# Fitting a minibinder to an aromatic, acidic surface on a RelE/ParE toxin

A surface that mixes aromatic rings with carboxylates poses a chemical problem: a binder must cover the rings without stranding the charges away from water. The target here, a type II toxin-antitoxin system RelE/ParE family toxin from Cytophagales, offers such a surface, largely helical, to a 92-residue minibinder. All structures, and all judgments of whether binding rises, falls or holds, come from computation rather than measurement.

Target sequence: MEKEETREYQVEFTPLSRYYFYEVLEYLYGLYPIGRAEQLADELEGMAQGLNYLPHRGKKEKWLSGREREYRFLLFNRTKRADIKIIYYIQENEGKVYVTDFFPTEMDIDKITGRSS

Starting binder: MVAEIFRRHYERARDSDIDAYRALRDFEAELRAEGPVSRAELEASLSLKELAIFFRWVRAAIERGFEDEPVPILDASGREMTLREIADALVR

Predicted complex (target, then binder):
Amino acid sequence: MEKEETREYQVEFTPLSRYYFYEVLEYLYGLYPIGRAEQLADELEGMAQGLNYLPHRGKKEKWLSGREREYRFLLFNRTKRADIKIIYYIQENEGKVYVTDFFPTEMDIDKITGRSS
Amino acid sequence: MVAEIFRRHYERARDSDIDAYRALRDFEAELRAEGPVSRAELEASLSLKELAIFFRWVRAAIERGFEDEPVPILDASGREMTLREIADALVR
């Protein structure tokens, strides 16, 4: 059983991703009691921070495929309504992962192309 | 240090159903008593979720008309920032 040498990345949240995370917390408060909403927000943040390990595992985001950056996503599926995409790209030469969006999958897909950069 | 102060007030507010505005005021009062913190130190000390909760607290105060009130959180020049300035900085 071979364990591949894996690089540890630094996960950074772009300013817009921070704002969208704040909006996701408000969305969760509309669905859940305060304690549960905050627990889910912790879990969502933890999944995003987990991109420090094997970030290439995320699926390519086809709605952003024409961009200079290769956007990928992980899917947070712990809510009772829409899943939330954690959208990011990998900057290999810096050893960094930039999280650019927290996007609820129930939103109009046209908004994903207008707010990711 | 600021993270411990924040978490104490966050946990008290959560457990005692204290609203976001009151939580901010209580946090601000303790932070002023212990000594102000730079915005950069605040952002480095809190998790993303904790920043989201703090942002919610700040918005609650802004909704009440306190957007120009200085708080014991300092910009790079050492000046106390207003709540409006803090809200803007947290999304930049």

At the outset, the binder's helix 4 supplies most contacts. Its Leu48 lies against the target's Phe13, Arg18, Phe21, Glu45 and Phe102, and its Ala52 against the target's Phe21, Tyr22 and Leu25. Binder Lys49, Arg56 and Arg59 pair with acidic target residues, while helices 1 and 5 add further contacts.

Every mutation is in the binder. Each variant is built on and compared with the parent sequence, the best design up to that point.

## 1. Glu43Met + Ile53Val + Phe55Tyr

The Glu43Met + Ile53Val + Phe55Tyr variant should bind the target more tightly than the starting design, and it becomes the parent sequence.

In helix 3, Met43 grazes the target's Arg18, where glutamate made no lasting contact. In helix 4, Ile53 rested on the target's Glu38, whereas the smaller valine only brushes that residue, Leu25 and Tyr29. Tyr55, like phenylalanine, lies against the target's Tyr22. Binder Arg59 loses its salt bridge to the target's Glu23. These contacts do not explain the gain, and no single mutation can be credited.

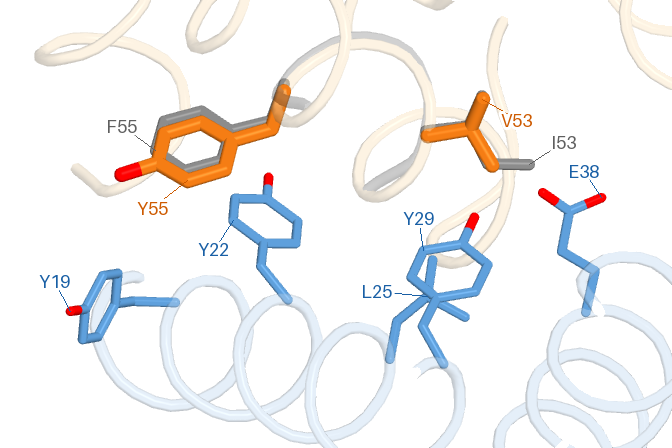
Ile53Val and Phe55Tyr near the target's Tyr22, Leu25, Tyr29 and Glu38, with old side chains gray, new ones orange and target residues blue. Only one of the repeated predictions is pictured each time, with dashes for its possible hydrogen bonds; the description keeps to bonds found in a majority of the models.

## 2. Ala52Lys

Ala52Lys is likely, relative to the parent sequence, to be highly detrimental to binding, and it is discarded.

Alanine's methyl group nestles against the target's Phe21, Tyr22 and Leu25. With lysine, no reliable docked arrangement emerges. A long, charged side chain probably finds neither room nor solvation in this nonpolar patch.

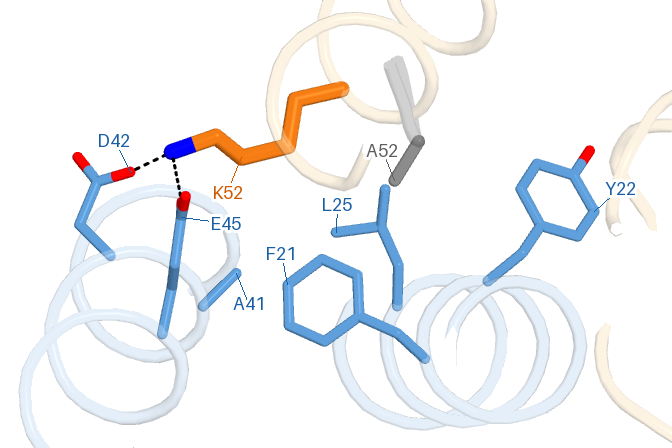
Ala52Lys with the target's Phe21, Tyr22 and Leu25.

## 3. Leu48Lys + Val53Tyr + Arg56Tyr

The binder is altered by Leu48Lys + Val53Tyr + Arg56Tyr. Its predicted grip is greatly loosened, so the parent sequence stands.

The model can no longer place the binder with confidence. Lysine brings charge to leucine's seat among the target's phenylalanines, while bulky rings replace Val53, which lightly touched the target, and Arg56, which lay on the target's Tyr29. Burying a charge is a plausible cause, but the three effects cannot be separated.

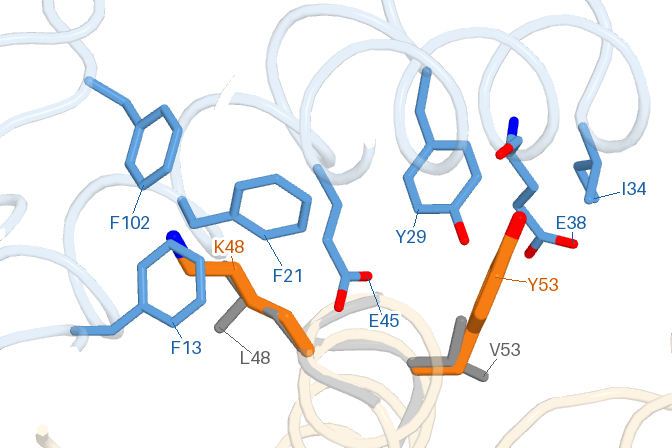
Leu48Lys and Val53Tyr, overlaid on the earlier design's pose, with the target's Phe13, Phe21, Tyr29, Glu38 and Phe102.

## 4. Arg56Lys

For Arg56Lys, the computed binding verdict is neutral, and arginine stays.

Lysine leans on the target's Tyr29 just as arginine does, and binder Val53 settles against the target's Glu38. The two long, flexible cations appear to do the same job here.

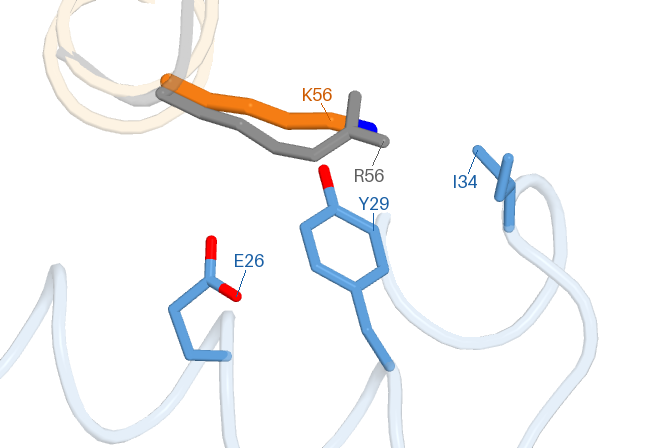
Arg56Lys with the target's Glu26, Tyr29 and Ile34.

## 5. Arg56His

Once Arg56His is made, the binder is expected to grip the target more tightly than the parent sequence does. The mutation is carried forward.

Histidine keeps the contact with the target's Tyr29 and also lies against its Glu26, forming a hydrogen bond. Binder Arg59 regains its salt bridge to the target's Glu23, and binder Val53 meets the target's Glu38. That last contact also appeared with lysine, so the polar interactions are the likelier source of the gain. A compact imidazole may suit the spacing better than a long chain.

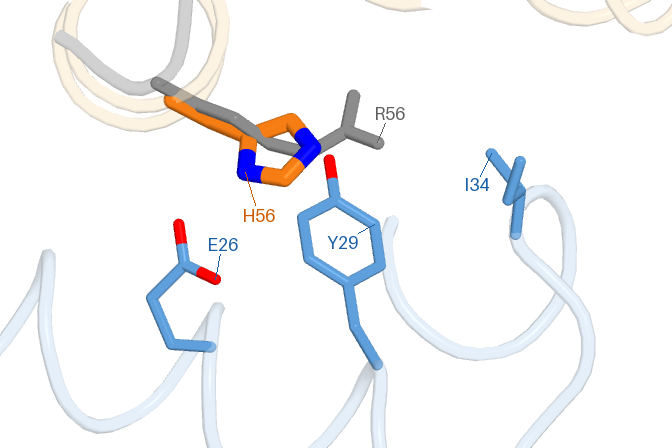
Arg56His with the target's Glu26, Tyr29 and Ile34.

## 6. Met43Glu + His56Arg + Ser77Asp

Computed for Met43Glu + His56Arg + Ser77Asp: weaker binding to the target. None of these mutations is kept.

Glu43 forms a salt bridge with the target's Arg18, which methionine only grazed, and loop position 77 stays clear of the target either way. Arg56 keeps the target's Tyr29 but gives up its Glu26, and the bridge from binder Arg59 to target Glu23 disappears. Since this undoes variant 5, losing histidine is the probable cause.

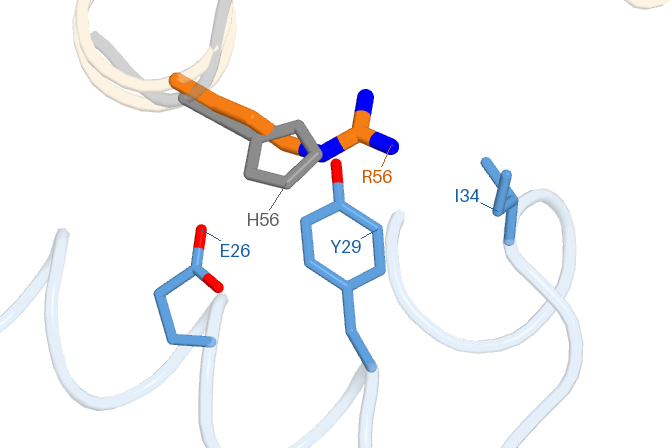
His56Arg with the target's Glu26, Tyr29 and Ile34.

## 7. Leu48Ala

The Leu48Ala variant should bind far less tightly than the parent sequence, and leucine is retained.

Leucine reaches the target's Phe13, Phe21 and Phe102, along with Arg18 and Glu45. Trimming it to a methyl group leaves no dependable model of the complex. No charge is introduced, so the loss suggests that filling this aromatic hollow anchors the interface.

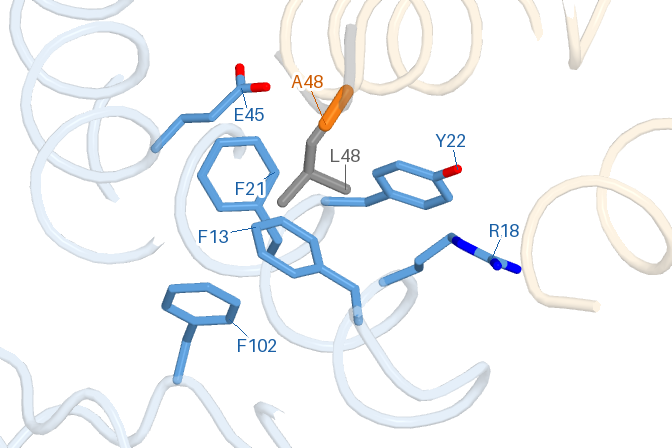
Leu48Ala with the target's Phe13, Arg18, Phe21, Glu45 and Phe102.

## 8. Lys49Ser

Lys49Ser is likely to be beneficial for binding, and it joins the parent sequence.

Lysine lies on the target's Phe21, Ala41 and Asp42, forming a salt bridge with the aspartate. Serine gives up the bridge and Ala41 but hydrogen-bonds to the target's Asp42 and Glu45, preserving the backbone bond to Glu45. Binder Tyr10 loses its hydrogen bond to the target's Glu38. Even so, a short hydroxyl group serving both carboxylates seems to fit better than a flexible cation.

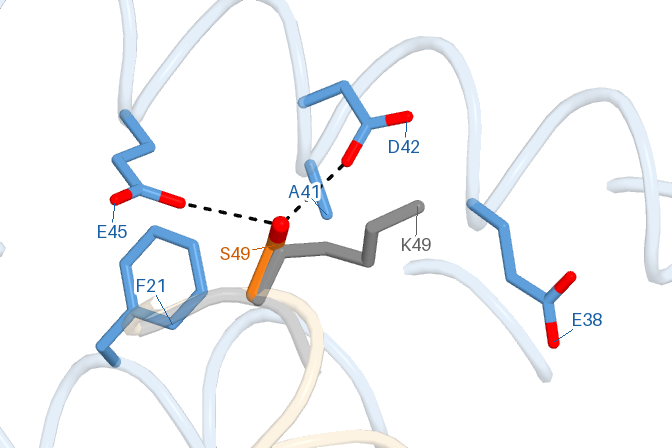
Lys49Ser with the target's Phe21, Ala41, Asp42 and Glu45.

## 9. Tyr10Lys

The binder is altered by Tyr10Lys. Its modelled grip is thereby tightened, and this variant becomes the parent sequence.

In helix 1, tyrosine now merely rests on the target's Glu38. Lysine keeps that contact and adds a salt bridge, so charge complementarity plausibly helps. Binder Ser47 also gains a hydrogen bond to the target's Glu45, and binder Ser49 reaches the target's Ala41.

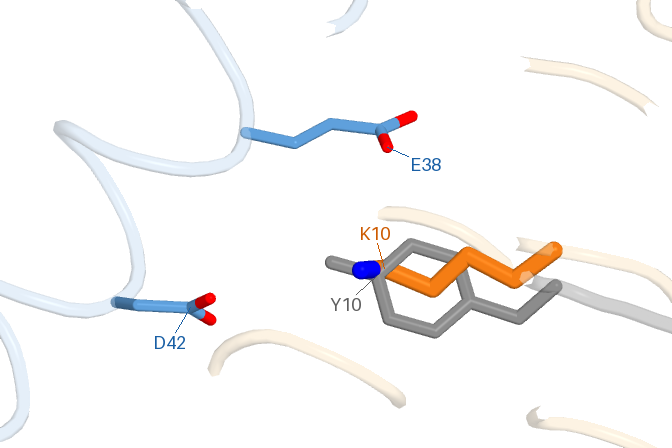
Tyr10Lys with the target's Glu38 and Asp42.

## 10. Arg14Leu

For Arg14Leu, the predicted verdict on binding is neutral, and the parent sequence is unchanged.

Arginine in helix 1 lies over the target's Gly35, and leucine covers both Gly35 and Ile34. Neither the charge nor the extra nonpolar contact appears decisive.

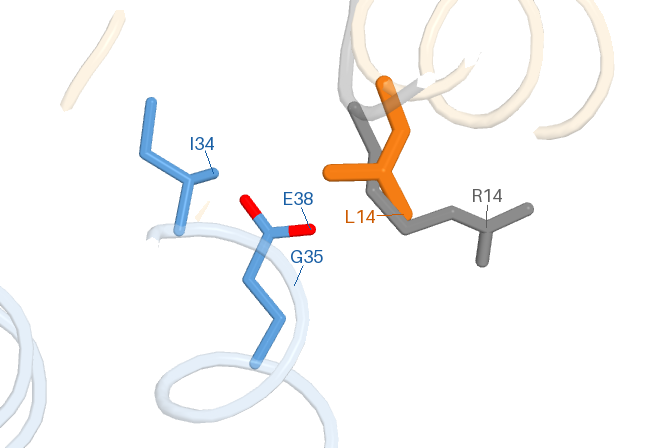
Arg14Leu with the target's Ile34, Gly35 and Glu38.

## 11. Ser47Lys

Once Ser47Lys is made, the binder is predicted to hold the target about as tightly as before. Serine remains.

This loop position, just before helix 4, trades a hydrogen bond to the target's Glu45 for a salt bridge to its Asp42. One polar interaction seemingly offsets the other.

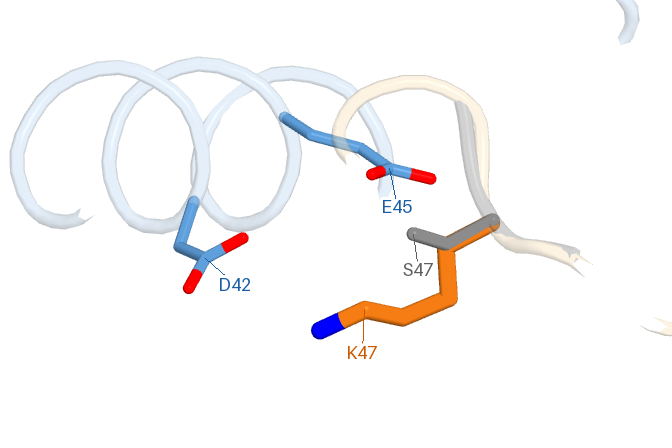
Ser47Lys with the target's Asp42 and Glu45.

## 12. Tyr55Val

Computed for Tyr55Val: essentially unaltered binding. The mutation is not adopted.

Valine still lies against the target's Tyr22, as tyrosine did. A modest nonpolar surface appears sufficient here, without an aromatic ring.

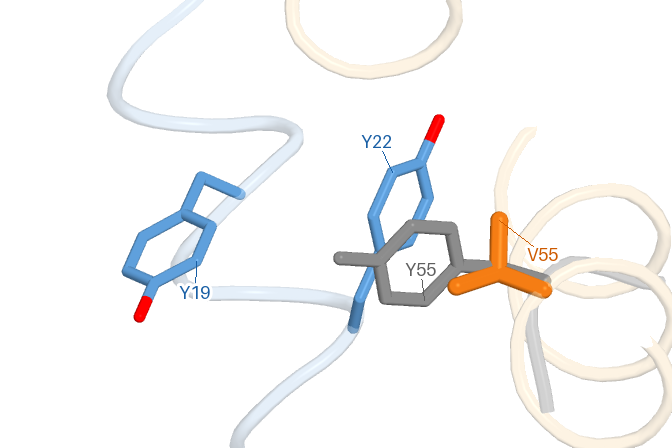
Tyr55Val with the target's Tyr19 and Tyr22.

## 13. Arg92Lys

The Arg92Lys variant should bind about as well as the parent sequence, which is retained.

The C-terminal arginine only skims the target's Pro15, and lysine skims Pro15 and Arg18. Such glancing contacts probably contribute little.

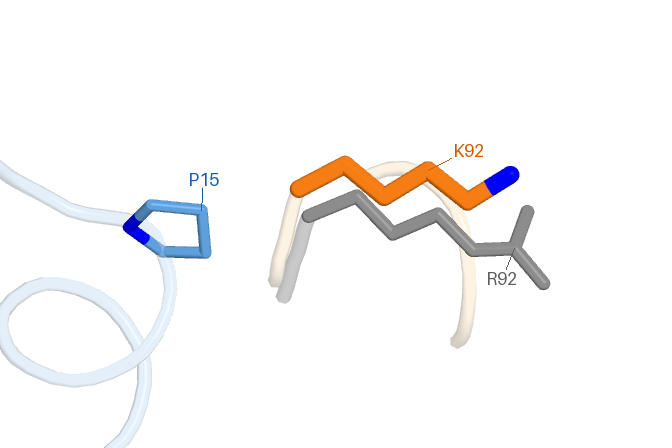
Arg92Lys with the target's Pro15.

## 14. Arg14Tyr + Leu48Val + Ser49Val

Arg14Tyr + Leu48Val + Ser49Val is likely to be severely detrimental to binding, and it is set aside.

Tyr14 keeps arginine's contact with the target's Gly35. The shorter Val48 still touches the target's Phe13, Phe21 and Glu45 but no longer reaches Arg18 or Phe102. Val49 lies against the target's Asp42 and Glu45 without serine's hydroxyl. The hydrogen bonds from binder positions 47, 48 and 49 all vanish, as does the packing of binder Leu90 on the target's Tyr22. An underfilled hollow and unpartnered carboxylates could both contribute, although their shares are unknown.

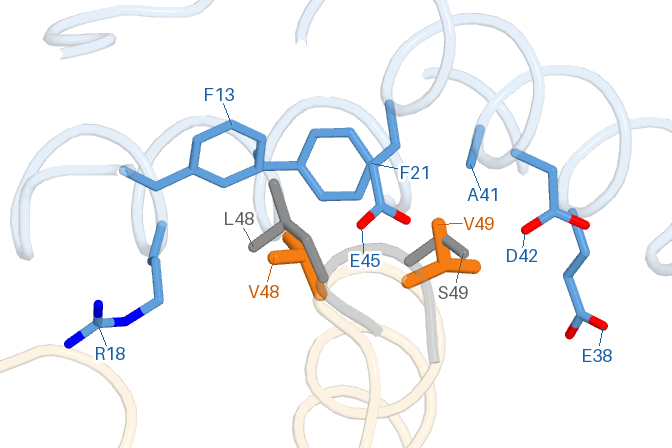
Leu48Val and Ser49Val with the target's Phe13, Arg18, Phe21, Asp42 and Glu45.

## 15. Arg92Gln

The binder is altered by Arg92Gln. Its computed grip stays much as it was, and arginine is kept.

A faint contact with the target's Pro15 gives way to a backbone hydrogen bond with its Arg18. At a presumably mobile chain end, such a bond may be worth little.

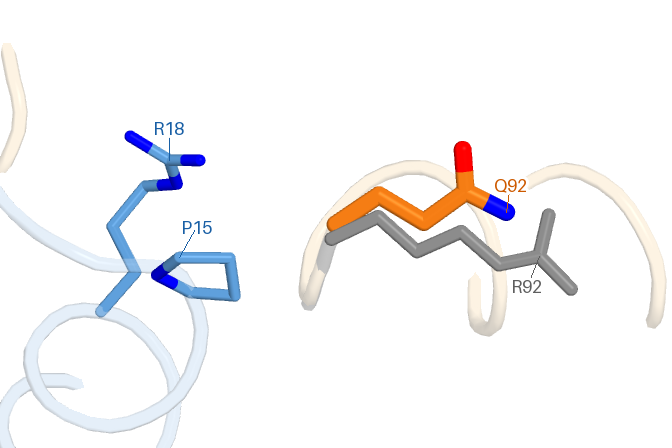
Arg92Gln with the target's Pro15 and Arg18.

## 16. Met43Tyr

For Met43Tyr, the modelled binding verdict is neutral, so methionine stays.

Neither side chain makes a persistent contact with the target from helix 3 at this stage, which fits the lack of effect.

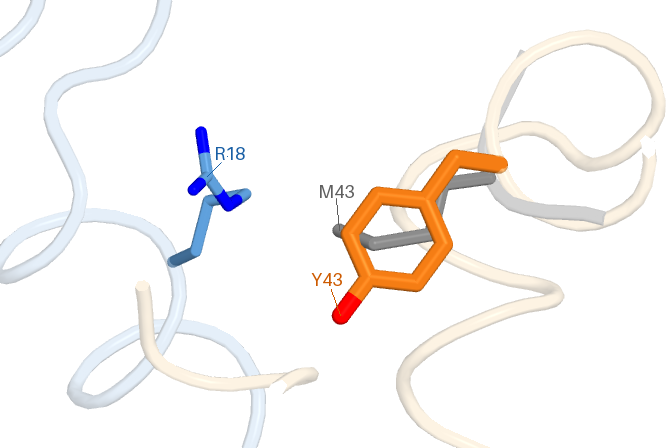
Met43Tyr with the target's Arg18.

## 17. Ala52Leu

Once Ala52Leu is made, the binder is expected to grip far more loosely than the parent sequence does. Alanine is retained.

Leucine touches the target's Phe21 and Tyr22 but loses Leu25. Its binder neighbors suffer too: Leu48 leaves the target's Phe102, Ser49 stops packing on its Asp42, and Leu51 leaves its Tyr22. Since lysine also fares badly here, size is the likely problem, with extra bulk propping helix 4 away from the surface.

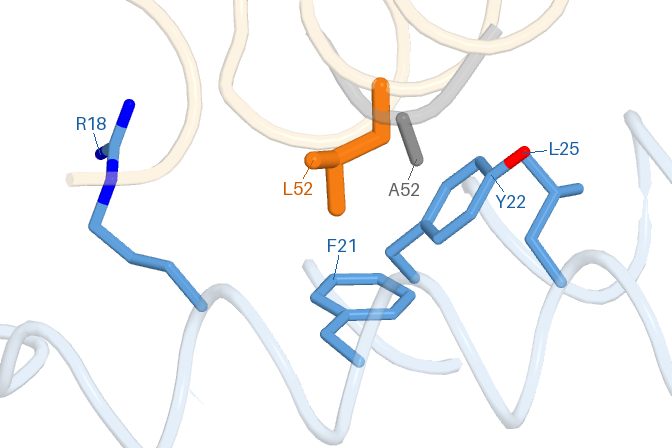
Ala52Leu with the target's Phe21, Tyr22 and Leu25.

## The resulting design

The best design overall is variant 9, which carries Tyr10Lys + Glu43Met + Lys49Ser + Ile53Val + Phe55Tyr + Arg56His. It is predicted to bind far better than the starting binder, through a confidently modelled interface.

Final binder: MVAEIFRRHKERARDSDIDAYRALRDFEAELRAEGPVSRAELMASLSLSELAVFYHWVRAAIERGFEDEPVPILDASGREMTLREIADALVR

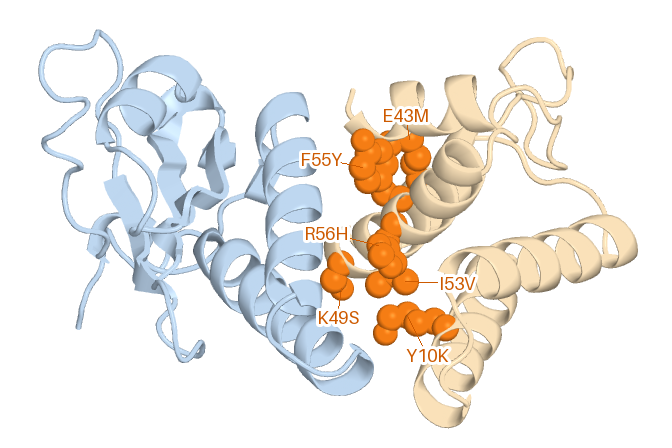
The whole final complex, with the target pale blue, the binder pale orange and side chains that differ from the start as orange spheres.

## What this target wants from a binder

The predictions favor a closely fitted nonpolar center on helix 4: leucine at binder position 48 to fill the hollow of the target's Phe13, Phe21 and Phe102, and a small alanine at 52 against the target's Phe21, Tyr22 and Leu25. Binder Leu51, Leu90 and Val91 also cover the target's Tyr22, though they are never varied.

Around this center, the predictions favor polar partners matched in reach to each carboxylate: serine at 49 for the target's Asp42 and Glu45, histidine at 56 for its Glu26, and lysine at 10 for its Glu38. Binder Arg59, also unvaried, pairs with the target's Glu23 and Glu26. Binder positions 14, 43, 47, 55 and 92 tolerate the single substitutions tried.

Above all, the predictions argue against shrinking position 48 or enlarging position 52. They also caution against assuming that every carboxylate needs a long cation, since shorter hydrogen-bonding side chains are preferred at 49 and 56.